Substitutions in a nanobody against an EscG/YscG/SsaH family co-chaperone

The target is an EscG/YscG/SsaH family type III secretion system needle protein co-chaperone from Parashewanella.

Target sequence: MMESEDKRLLVEAAVAAGNHGLKKQAYAMIKVFPELILDEEDRKICTSVIYFALNEASKAVSELQSCNSEAAQALRVLFSGPISSQKQKEVLSNKLIAVRS

Starting nanobody, numbered sequentially along the chain: QVQLQESGGGLVQAGGSLRLSCTASGRTFLILLMGWFRQAPGKDREFVAAINVANGSTDNAGSVKGRFTISRDNAKNTVYLQMNSLKPEDTAVYYCAAIVLDFGSGLEVSGYWGQGTQVTVSS

A model of the two together, with the target as the first chain:
């Protein structure tokens, strides 16, 4: 059972490991997620973010294929190609527009 | 909830340089993307540059390519926009924007805007 802050810290640590080239450590953290993050979709979303930080976009998208939440749909688009792709620009614009008051 | 604070705007002569900063603060979020948009009087807000904070890849609008550089300092939760070879056409309010993974009551992807900082380029 993990609180939201604990999930954030776990994912943040794994992303930091990925950014510093510590792939073995990032993979080791993913391997224990089934014991720490019980909700399957939450686990796949967190795992996908870590794969993306490791520059493994194909694996990141693959993790999200079975996910149906709004967050997963947005991440699938964001992770599917370079930032410059037309689809990624549309998602970025839409999310920013939707949050404006 | 995330708050974005811009700094570094001001008045500069054409050909000059400015560096904008944007710092994100708040709780229970992970930043995925940060970027800059700008809005000149009477025009729509337009994309300037973005950086994927998770892996460092960047993108720039064609109109600023080669002149503006976006970069990050993850330790400070800060992104920078280095603006060189400024032109009067670059005059606008510059807004920082962020897309985050929010860990609140459920995982959500959310976007936030800063308040904006004025950049004025005189001829």
């Amino acid at each position: 059972m993990m609180e939201s802050e604990d999930k954030r810290l776990l994912v943040e640590a794994a992303v930091a490991a990925g950014n510093h080239g510590l792939k073995k450590q990032a993979y080791a953290m993913i391997k224990v997620f089934p014991e720490l993050i019980l909700d399957e979709e939450d686990r796949k979303i967190c795992t996908s973010v870590i794969y993306f930080a490791l520059n493994e976009a194909s694996k990141a998208v693959s993790e999200l294929q079975s996910c149906n939440s709004e967050a997963a749909q947005a991440l699938r688009v964001l992770f599917s190609g370079p930032i410059s792709s037309q689809k990624q620009k549309e998602v970025l614009s839409n999310k920013l527009i939707a949050v404006r008051s | 909830q995330v708050q974005l604070q811009e700094s570094g705007g001001g008045l500069v002569q054409a050909g000059g340089s400015l560096r904008l900063s944007c710092t994100a603060s708040g709780r229970t979020f992970l930043i995925l993307l940060m970027g800059w948009f700008r809005q000149a009087p009477g025009k729509d807000r337009e994309f300037v540059a973005a950086i994927n904070v998770a892996n460092g890849s960047t993108d720039n609008a064609g109109s600023v390519k080669g002149r503006f550089t976006i970069s990050r300092d993850n330790a400070k939760n800060t992104v920078y926009l280095q603006m060189n070879s400024l032109k009067p056409e670059d005059t606008a309010v510059y807004y920082c924007a962020a897309i985050v993974l929010d860990f609140g009551s459920g995982l959500e992807v959310s976007g936030y805007w800063g308040q904006g900082t004025q950049v004025t380029v005189s001829s």

Every structure here, and every gain, loss or lack of change, is computed rather than measured.

1. The first trial is Ser57Gly in CDR2, where the serine only grazes target Ile83. Affinity is expected to stay about the same, so the starting design remains the template. Glycine grazes Ile83 too, suggesting that the serine side chain contributes little.

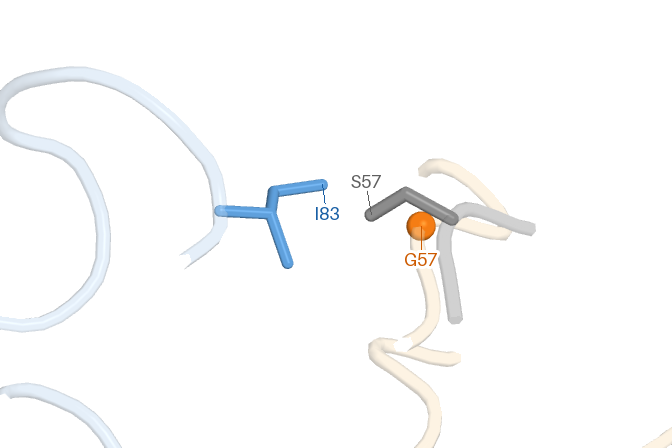
Ser57Gly beside target Ile83, with the old side chain in gray, the new residue in orange and target residues in blue. Dashes in these pictures mark polar contacts in a single prediction; only those that persist from model to model count as bonds in the text.

2. Asn52Phe replaces a CDR2 asparagine resting against target Phe52 and Ile83. This substitution is expected to enhance affinity and joins the template. The ring keeps both contacts and reaches target Leu78, while binder Ala50 gains contact with Ile83. An aromatic side chain probably suits this hydrophobic patch better than a small polar amide.

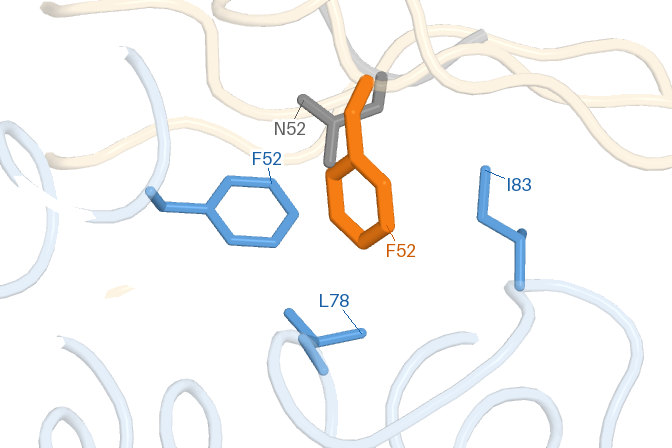
Asn52Phe with target Phe52, Leu78 and Ile83.

3. Next door, Ile51Phe changes a residue that merely brushes target Ile83. It is expected to reduce affinity sharply. The ring finds no steady target contact, and binder Arg45 ends up near the like-charged target Arg100. Position 51 usually faces into a nanobody's core, so the extra bulk may disturb CDR2.

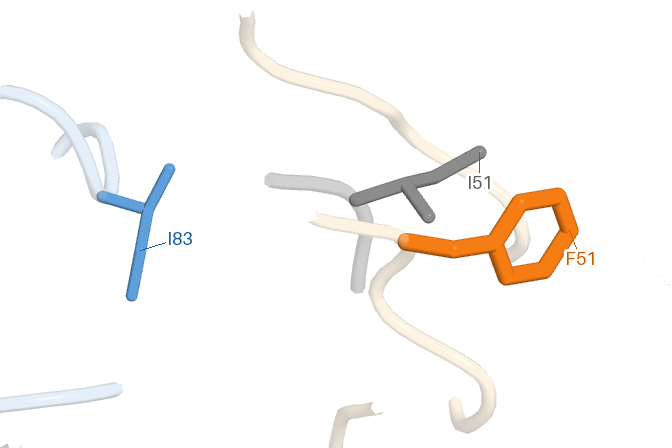
Ile51Phe with target Ile83.

4. This trial combines Leu30Ala + Asn55Ile + Val109Thr. Leu30 in CDR1 leans on target Glu12. Asn55 in CDR2 contacts target Phe52 and Ala53, hydrogen bonding to the Phe52 backbone and to the target's own Asn55. Val109 in CDR3 sits against target Ala71, Ala74, Leu75 and Lys95. Together they are expected to reduce affinity greatly. Ala30 loses contact, Ile55 cannot make the side-chain hydrogen bonds, and Thr109 gives up Ala74 and Leu75 while bonding to target Glu70 and Lys95. Binder Phe103 also loses much of its hold, and no single substitution can be blamed.

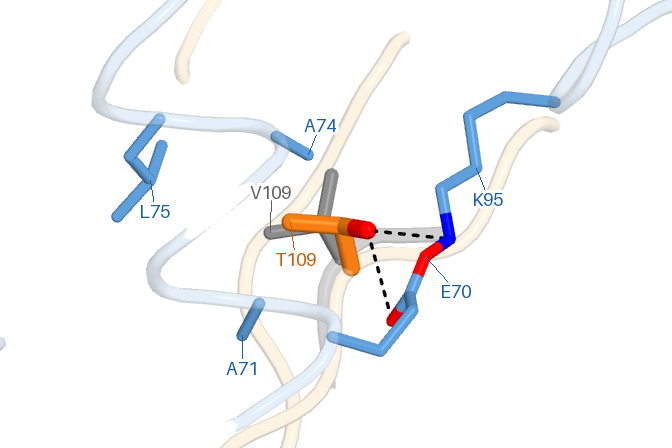
Val109Thr with target Glu70, Ala71, Ala74, Leu75 and Lys95.

5. In CDR1, Leu33Tyr swaps a leucine lying against target Ile83 and Leu92. No real change in affinity is expected, and the template keeps leucine. Tyrosine holds Ile83 but not Leu92, so the site seems to accept a ring without rewarding it.

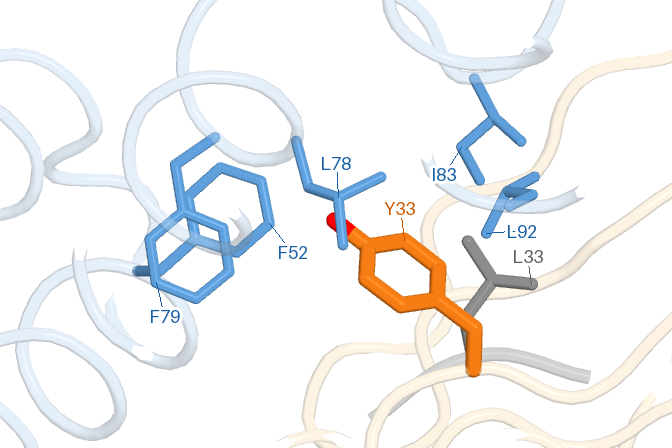
Leu33Tyr with target Phe52, Leu78, Phe79, Ile83 and Leu92.

6. Asp59Thr alters a CDR2 aspartate that contacts target Ile83 and hydrogen bonds to both the backbone and side chain of Ser84. The change is expected to reduce affinity. Threonine instead meets target Ser85 and Gln88, while binder Phe37 and Val109 lose their contacts with target Leu96 and Lys95, respectively. The carboxylate may be what anchors this loop of the target.

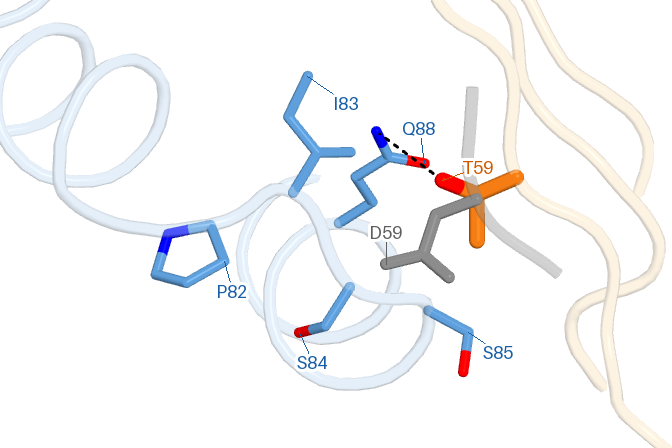
Asp59Thr with target Pro82, Ile83, Ser84, Ser85 and Gln88.

7. Leu107 in CDR3 packs against target Asp42 and Ile45, and this trial makes it Leu107Asp. Expect affinity to be reduced by a wide margin. The aspartate forms a salt bridge with target Lys7, but loses Ile45 and sits close to the negative Asp42. Lost nonpolar contact and charge repulsion probably outweigh the new ion pair.

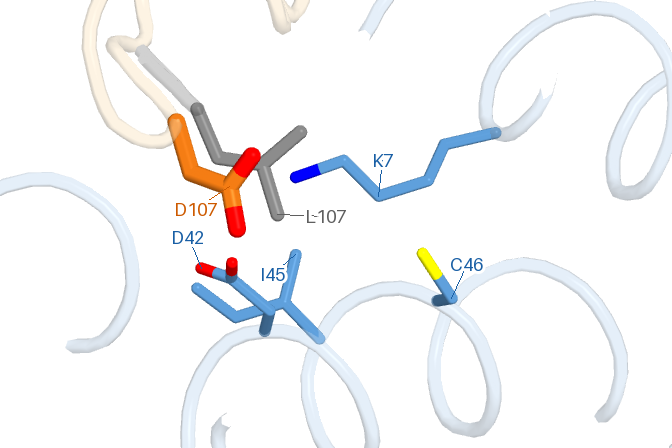
Leu107Asp with target Lys7, Asp42, Ile45 and Cys46.

8. Phe29Arg + Phe52Asn + Leu107Arg changes a CDR1 residue that skims target Arg8, the ring on target Phe52, Leu78 and Ile83, and the leucine on target Asp42 and Ile45. The set is expected to reduce affinity severely. No reliable binding pose emerges, so contacts cannot explain the result, though reversing the gain from trial 2 plausibly contributes.

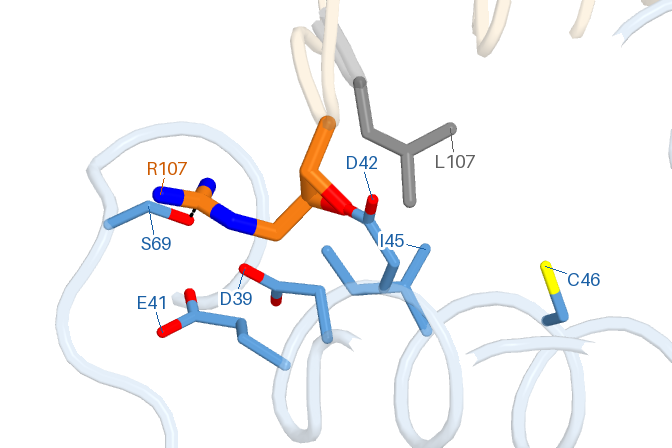
Leu107Arg with target Asp39, Glu41, Asp42, Ile45, Cys46 and Ser69.

9. Thr28Val + Asn55Asp + Asp59Gly takes a CDR1 threonine at the fringe of target Glu5 and Arg8, along with the residues bonding to target Phe52, Asn55 and Ser84. Affinity is expected to be greatly reduced. The complex is too uncertain for its contacts to be read. One possible cause is that aspartate at 55 cannot donate the amide's hydrogen bonds, and another is that glycine at 59 has no side chain to accept any.

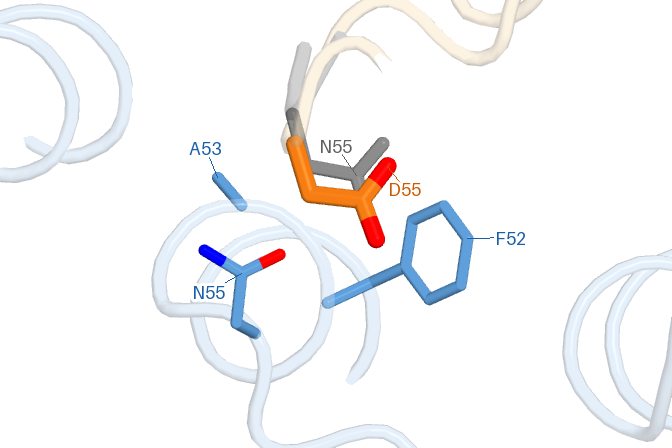
Asn55Asp laid onto the template's pose, with target Phe52, Ala53 and Asn55.

10. Ala54Leu lengthens a CDR2 residue whose only packing partner is target Ala53. The leucine is expected to enhance affinity, and this design becomes the template. It touches target Val15, Val49, Phe52, Ala53 and Phe79, and its backbone hydrogen bonds to Asn19. Although binder Leu32 loses target Val49, the longer side chain appears to fill a hydrophobic pocket that alanine leaves mostly empty.

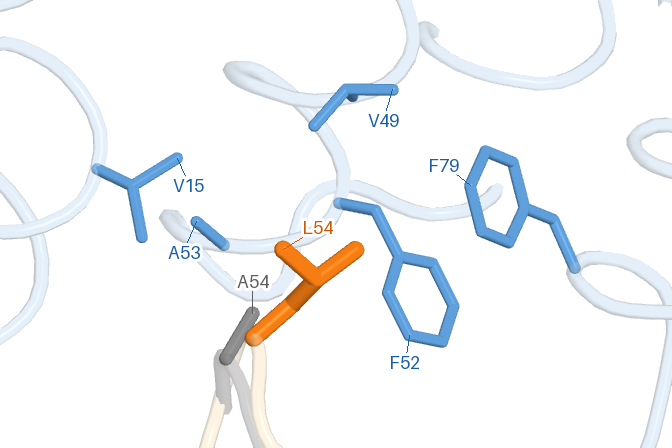
Ala54Leu with target Val15, Val49, Phe52, Ala53 and Phe79.

11. Phe103Leu replaces the CDR3 ring spread across target Ser4, Lys7, Arg8 and Val11. This one is expected to reduce affinity. Leucine keeps a backbone hydrogen bond to Ser4 but packs only against Arg8, and binder Gly104 loses its own bond to Ser4. Covering this helix face probably takes a broad, flat side chain.

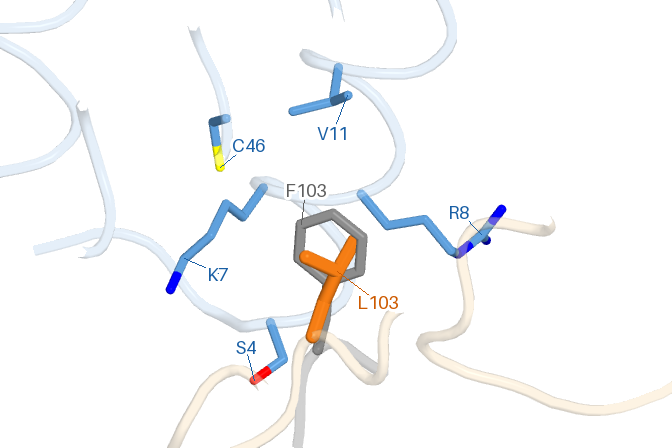
Phe103Leu with target Ser4, Lys7, Arg8, Val11 and Cys46.

12. Gly111Asn adds a side chain where CDR3 passes lightly over target Lys95, Leu96 and Val99. Expected affinity is essentially unchanged, so glycine stays. The asparagine only brushes target Leu96 and Arg100, and binder Ala50 and Trp113 lose some packing at no evident cost. The position looks peripheral.

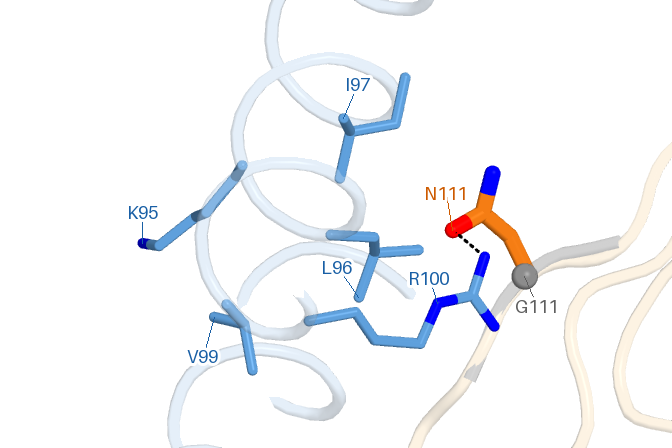
Gly111Asn with target Lys95, Leu96, Ile97, Val99 and Arg100.

13. Leu30Glu + Leu33Asn + Ile51Thr makes polar the residues lying on target Glu12, on target Ile83 and Leu92, and at the edge of Ile83, respectively. The combination is expected to reduce affinity. Each new side chain makes only glancing contact, and binder Asn55 and Gly104 lose hydrogen bonds to target Phe52 and Ser4. Lost packing or a glutamate near Glu12 could be responsible, but the effects cannot be separated.

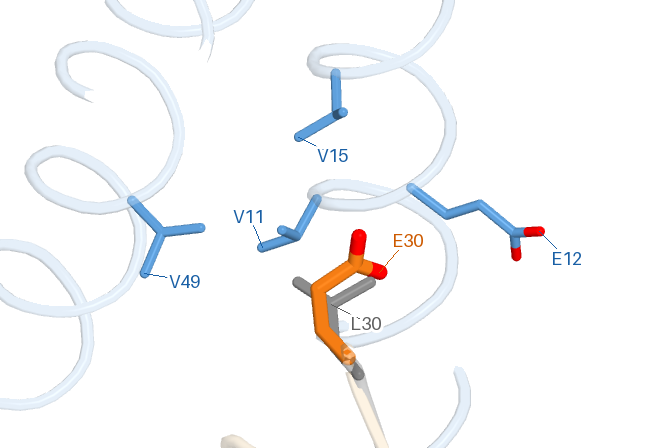
Leu30Glu with target Val11, Glu12, Val15 and Val49.

14. In Thr28Asn + Asn55Thr + Ile99Phe, the old residues skim target Glu5 and Arg8, bond to target Phe52 and Asn55, and pack from CDR3 against target Leu78 and Leu92. Affinity is expected to be reduced. Asn28 gains hydrogen bonds to target Ser4 and Arg8, and Phe99 adds target Lys95. However, Thr55 lacks the asparagine's bonds, binder Leu54 leaves target Phe79, and binder Gly104 loses Ser4. These losses may outweigh the additions.

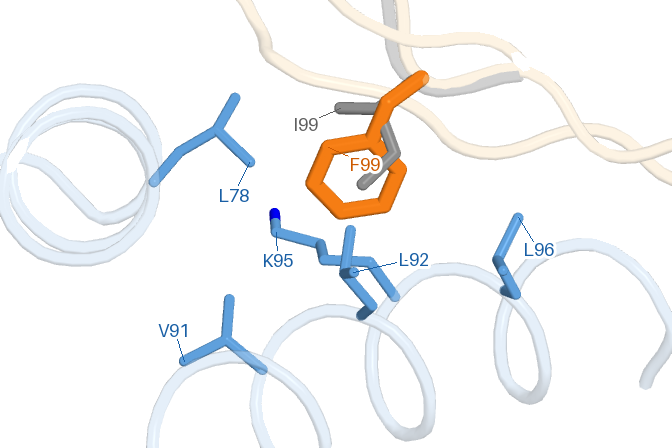
Ile99Phe with target Leu78, Val91, Leu92, Lys95 and Leu96.

15. Leu32Pro + Asp59Glu + Gly111Pro involves a CDR1 leucine loosely touching target Val49 and Leu75, the aspartate bonded to target Ser84, and the glycine near target Leu96. These are expected to reduce affinity substantially. Pro32 grazes Leu75 and Pro111 packs on Leu96, while Glu59 meets target Pro82 and Ile83 without bonding to Ser84. Glutamate may be too long, or the prolines may strain their loops.

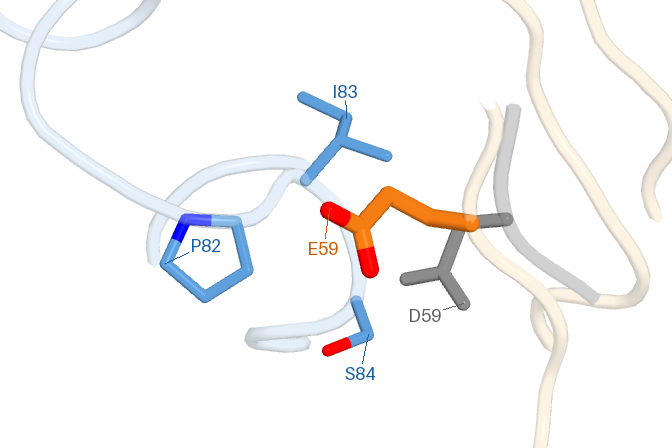
Asp59Glu with target Pro82, Ile83 and Ser84.

16. Leu107Tyr puts a ring in place of the leucine on target Asp42 and Ile45. It is expected to reduce affinity. Tyrosine keeps both partners and adds target Cys46, while the distant binder Ala50 loses target Ile83. The local contacts do not explain the drop. Taken with the charged variants, it suggests a site that prefers a medium aliphatic side chain.

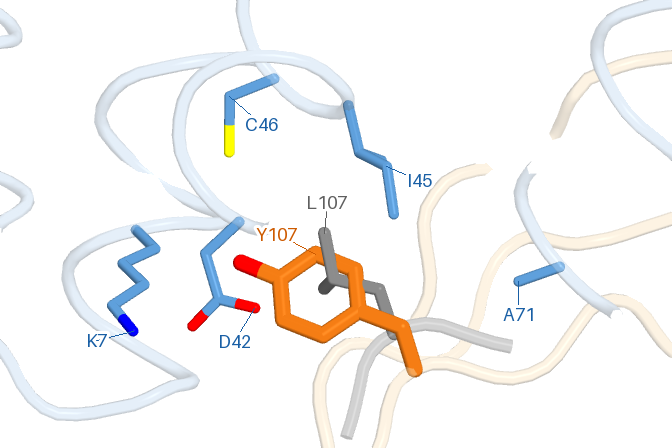
Leu107Tyr with target Lys7, Asp42, Ile45, Cys46 and Ala71.

17. Asn55Tyr changes, on its own, the asparagine that contacts target Phe52 and Ala53 and bonds to target Phe52 and Asn55. Here the substitution is expected to reduce affinity. Tyrosine engages only target Asn55, and binder Leu30 and Leu54 lose target Glu12 and Phe79, respectively. The compact amide probably helps seat CDR2, which fits the other variants at this position.

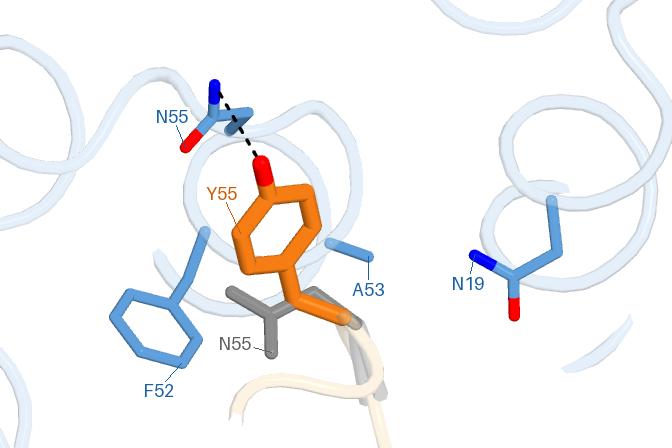
Asn55Tyr with target Asn19, Phe52, Ala53 and Asn55.

18. Thr28Leu + Ile99Asp + Asp102Ser replaces the threonine near target Glu5 and Arg8, the isoleucine on target Leu78 and Leu92, and a CDR3 aspartate with no steady partner. The set is expected to enhance affinity, and all of it enters the template. Leu28 packs against target Ser4 and Glu5, Asp99 barely reaches the isoleucine's partners, and Ser102 stays unengaged. Binder Leu32 now contacts Leu78. The new CDR1 packing may offset what position 99 gives up, but no substitution can be credited alone.

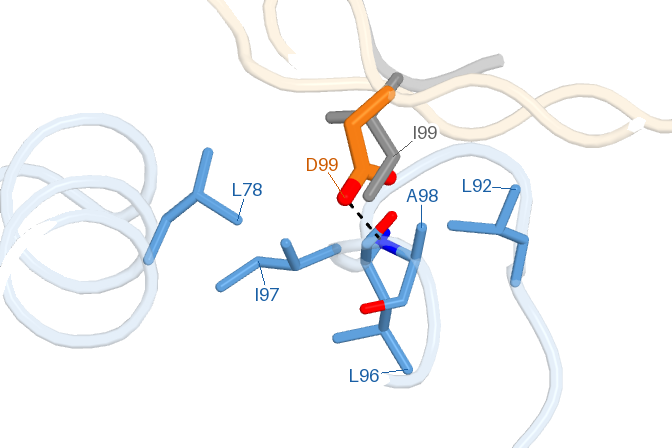
Ile99Asp with target Leu78, Leu92, Leu96, Ile97 and Ala98.

19. Leu28Phe + Phe29Leu + Asp59Ser alters the leucine on target Ser4 and Glu5, the ring skimming target Arg8, and the aspartate held against target Ile83 and the Ser84 backbone. Together these are expected to reduce affinity steeply. Phe28 and Ser59 make no lasting contact, Leu29 only brushes target Val11 and Glu12, and binder Leu30 loses Glu12. Both CDR1 and CDR2 seem to loosen, with each substitution's share unknown.

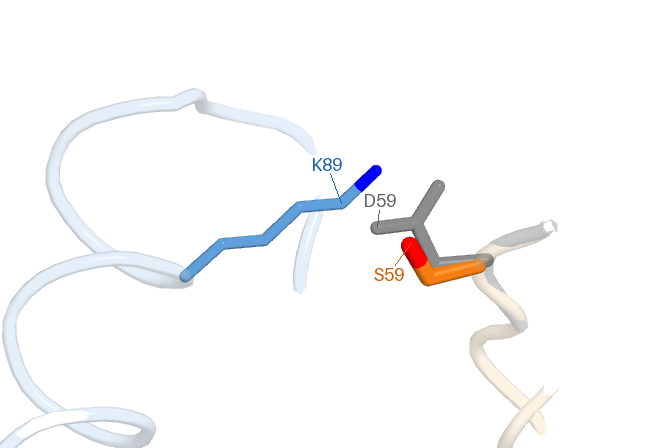
Asp59Ser with target Lys89, the old binder laid onto the new pose.

The best design overall is the template from trial 18, carrying Thr28Leu + Asn52Phe + Ala54Leu + Ile99Asp + Asp102Ser. Its interface is modelled with confidence, and it is expected to enhance affinity greatly over the start.

Final sequence: QVQLQESGGGLVQAGGSLRLSCTASGRLFLILLMGWFRQAPGKDREFVAAIFVLNGSTDNAGSVKGRFTISRDNAKNTVYLQMNSLKPEDTAVYYCAADVLSFGSGLEVSGYWGQGTQVTVSS

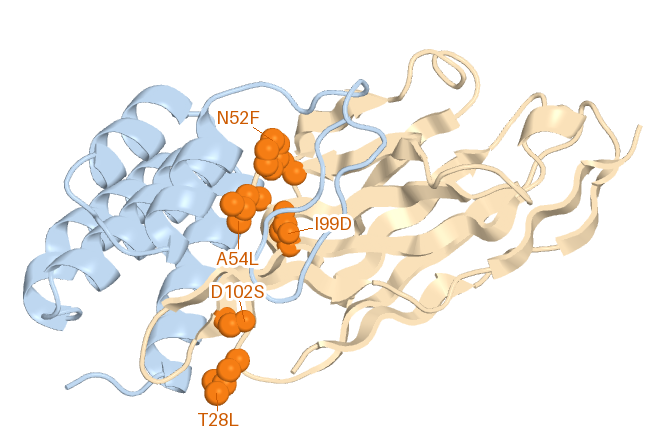
The whole final complex, with the target in pale blue, the binder in pale orange and side chains that differ from the start as orange spheres.

The predictions favor hydrophobic side chains in CDR2: phenylalanine at binder 52 against target Phe52, Leu78 and Ile83, and leucine at 54 in the pocket around target Val15, Val49 and Phe79. Beside them, they favor short polar side chains, with Asn55 bonding to target Phe52 and Asn55, and Asp59 to target Ser84. In CDR3, they favor a ring at 103 across the target's first helix and leucine at 107 on target Ile45. Support for binder Leu28, Leu30 and Val109 comes only from combined substitutions, while positions 33, 57 and 111 tolerate the single changes tried. The predictions argue against a bulky ring at 51, a smaller side chain at 103, charge or a ring at 107, and giving up the hydrogen bonds at 55 and 59.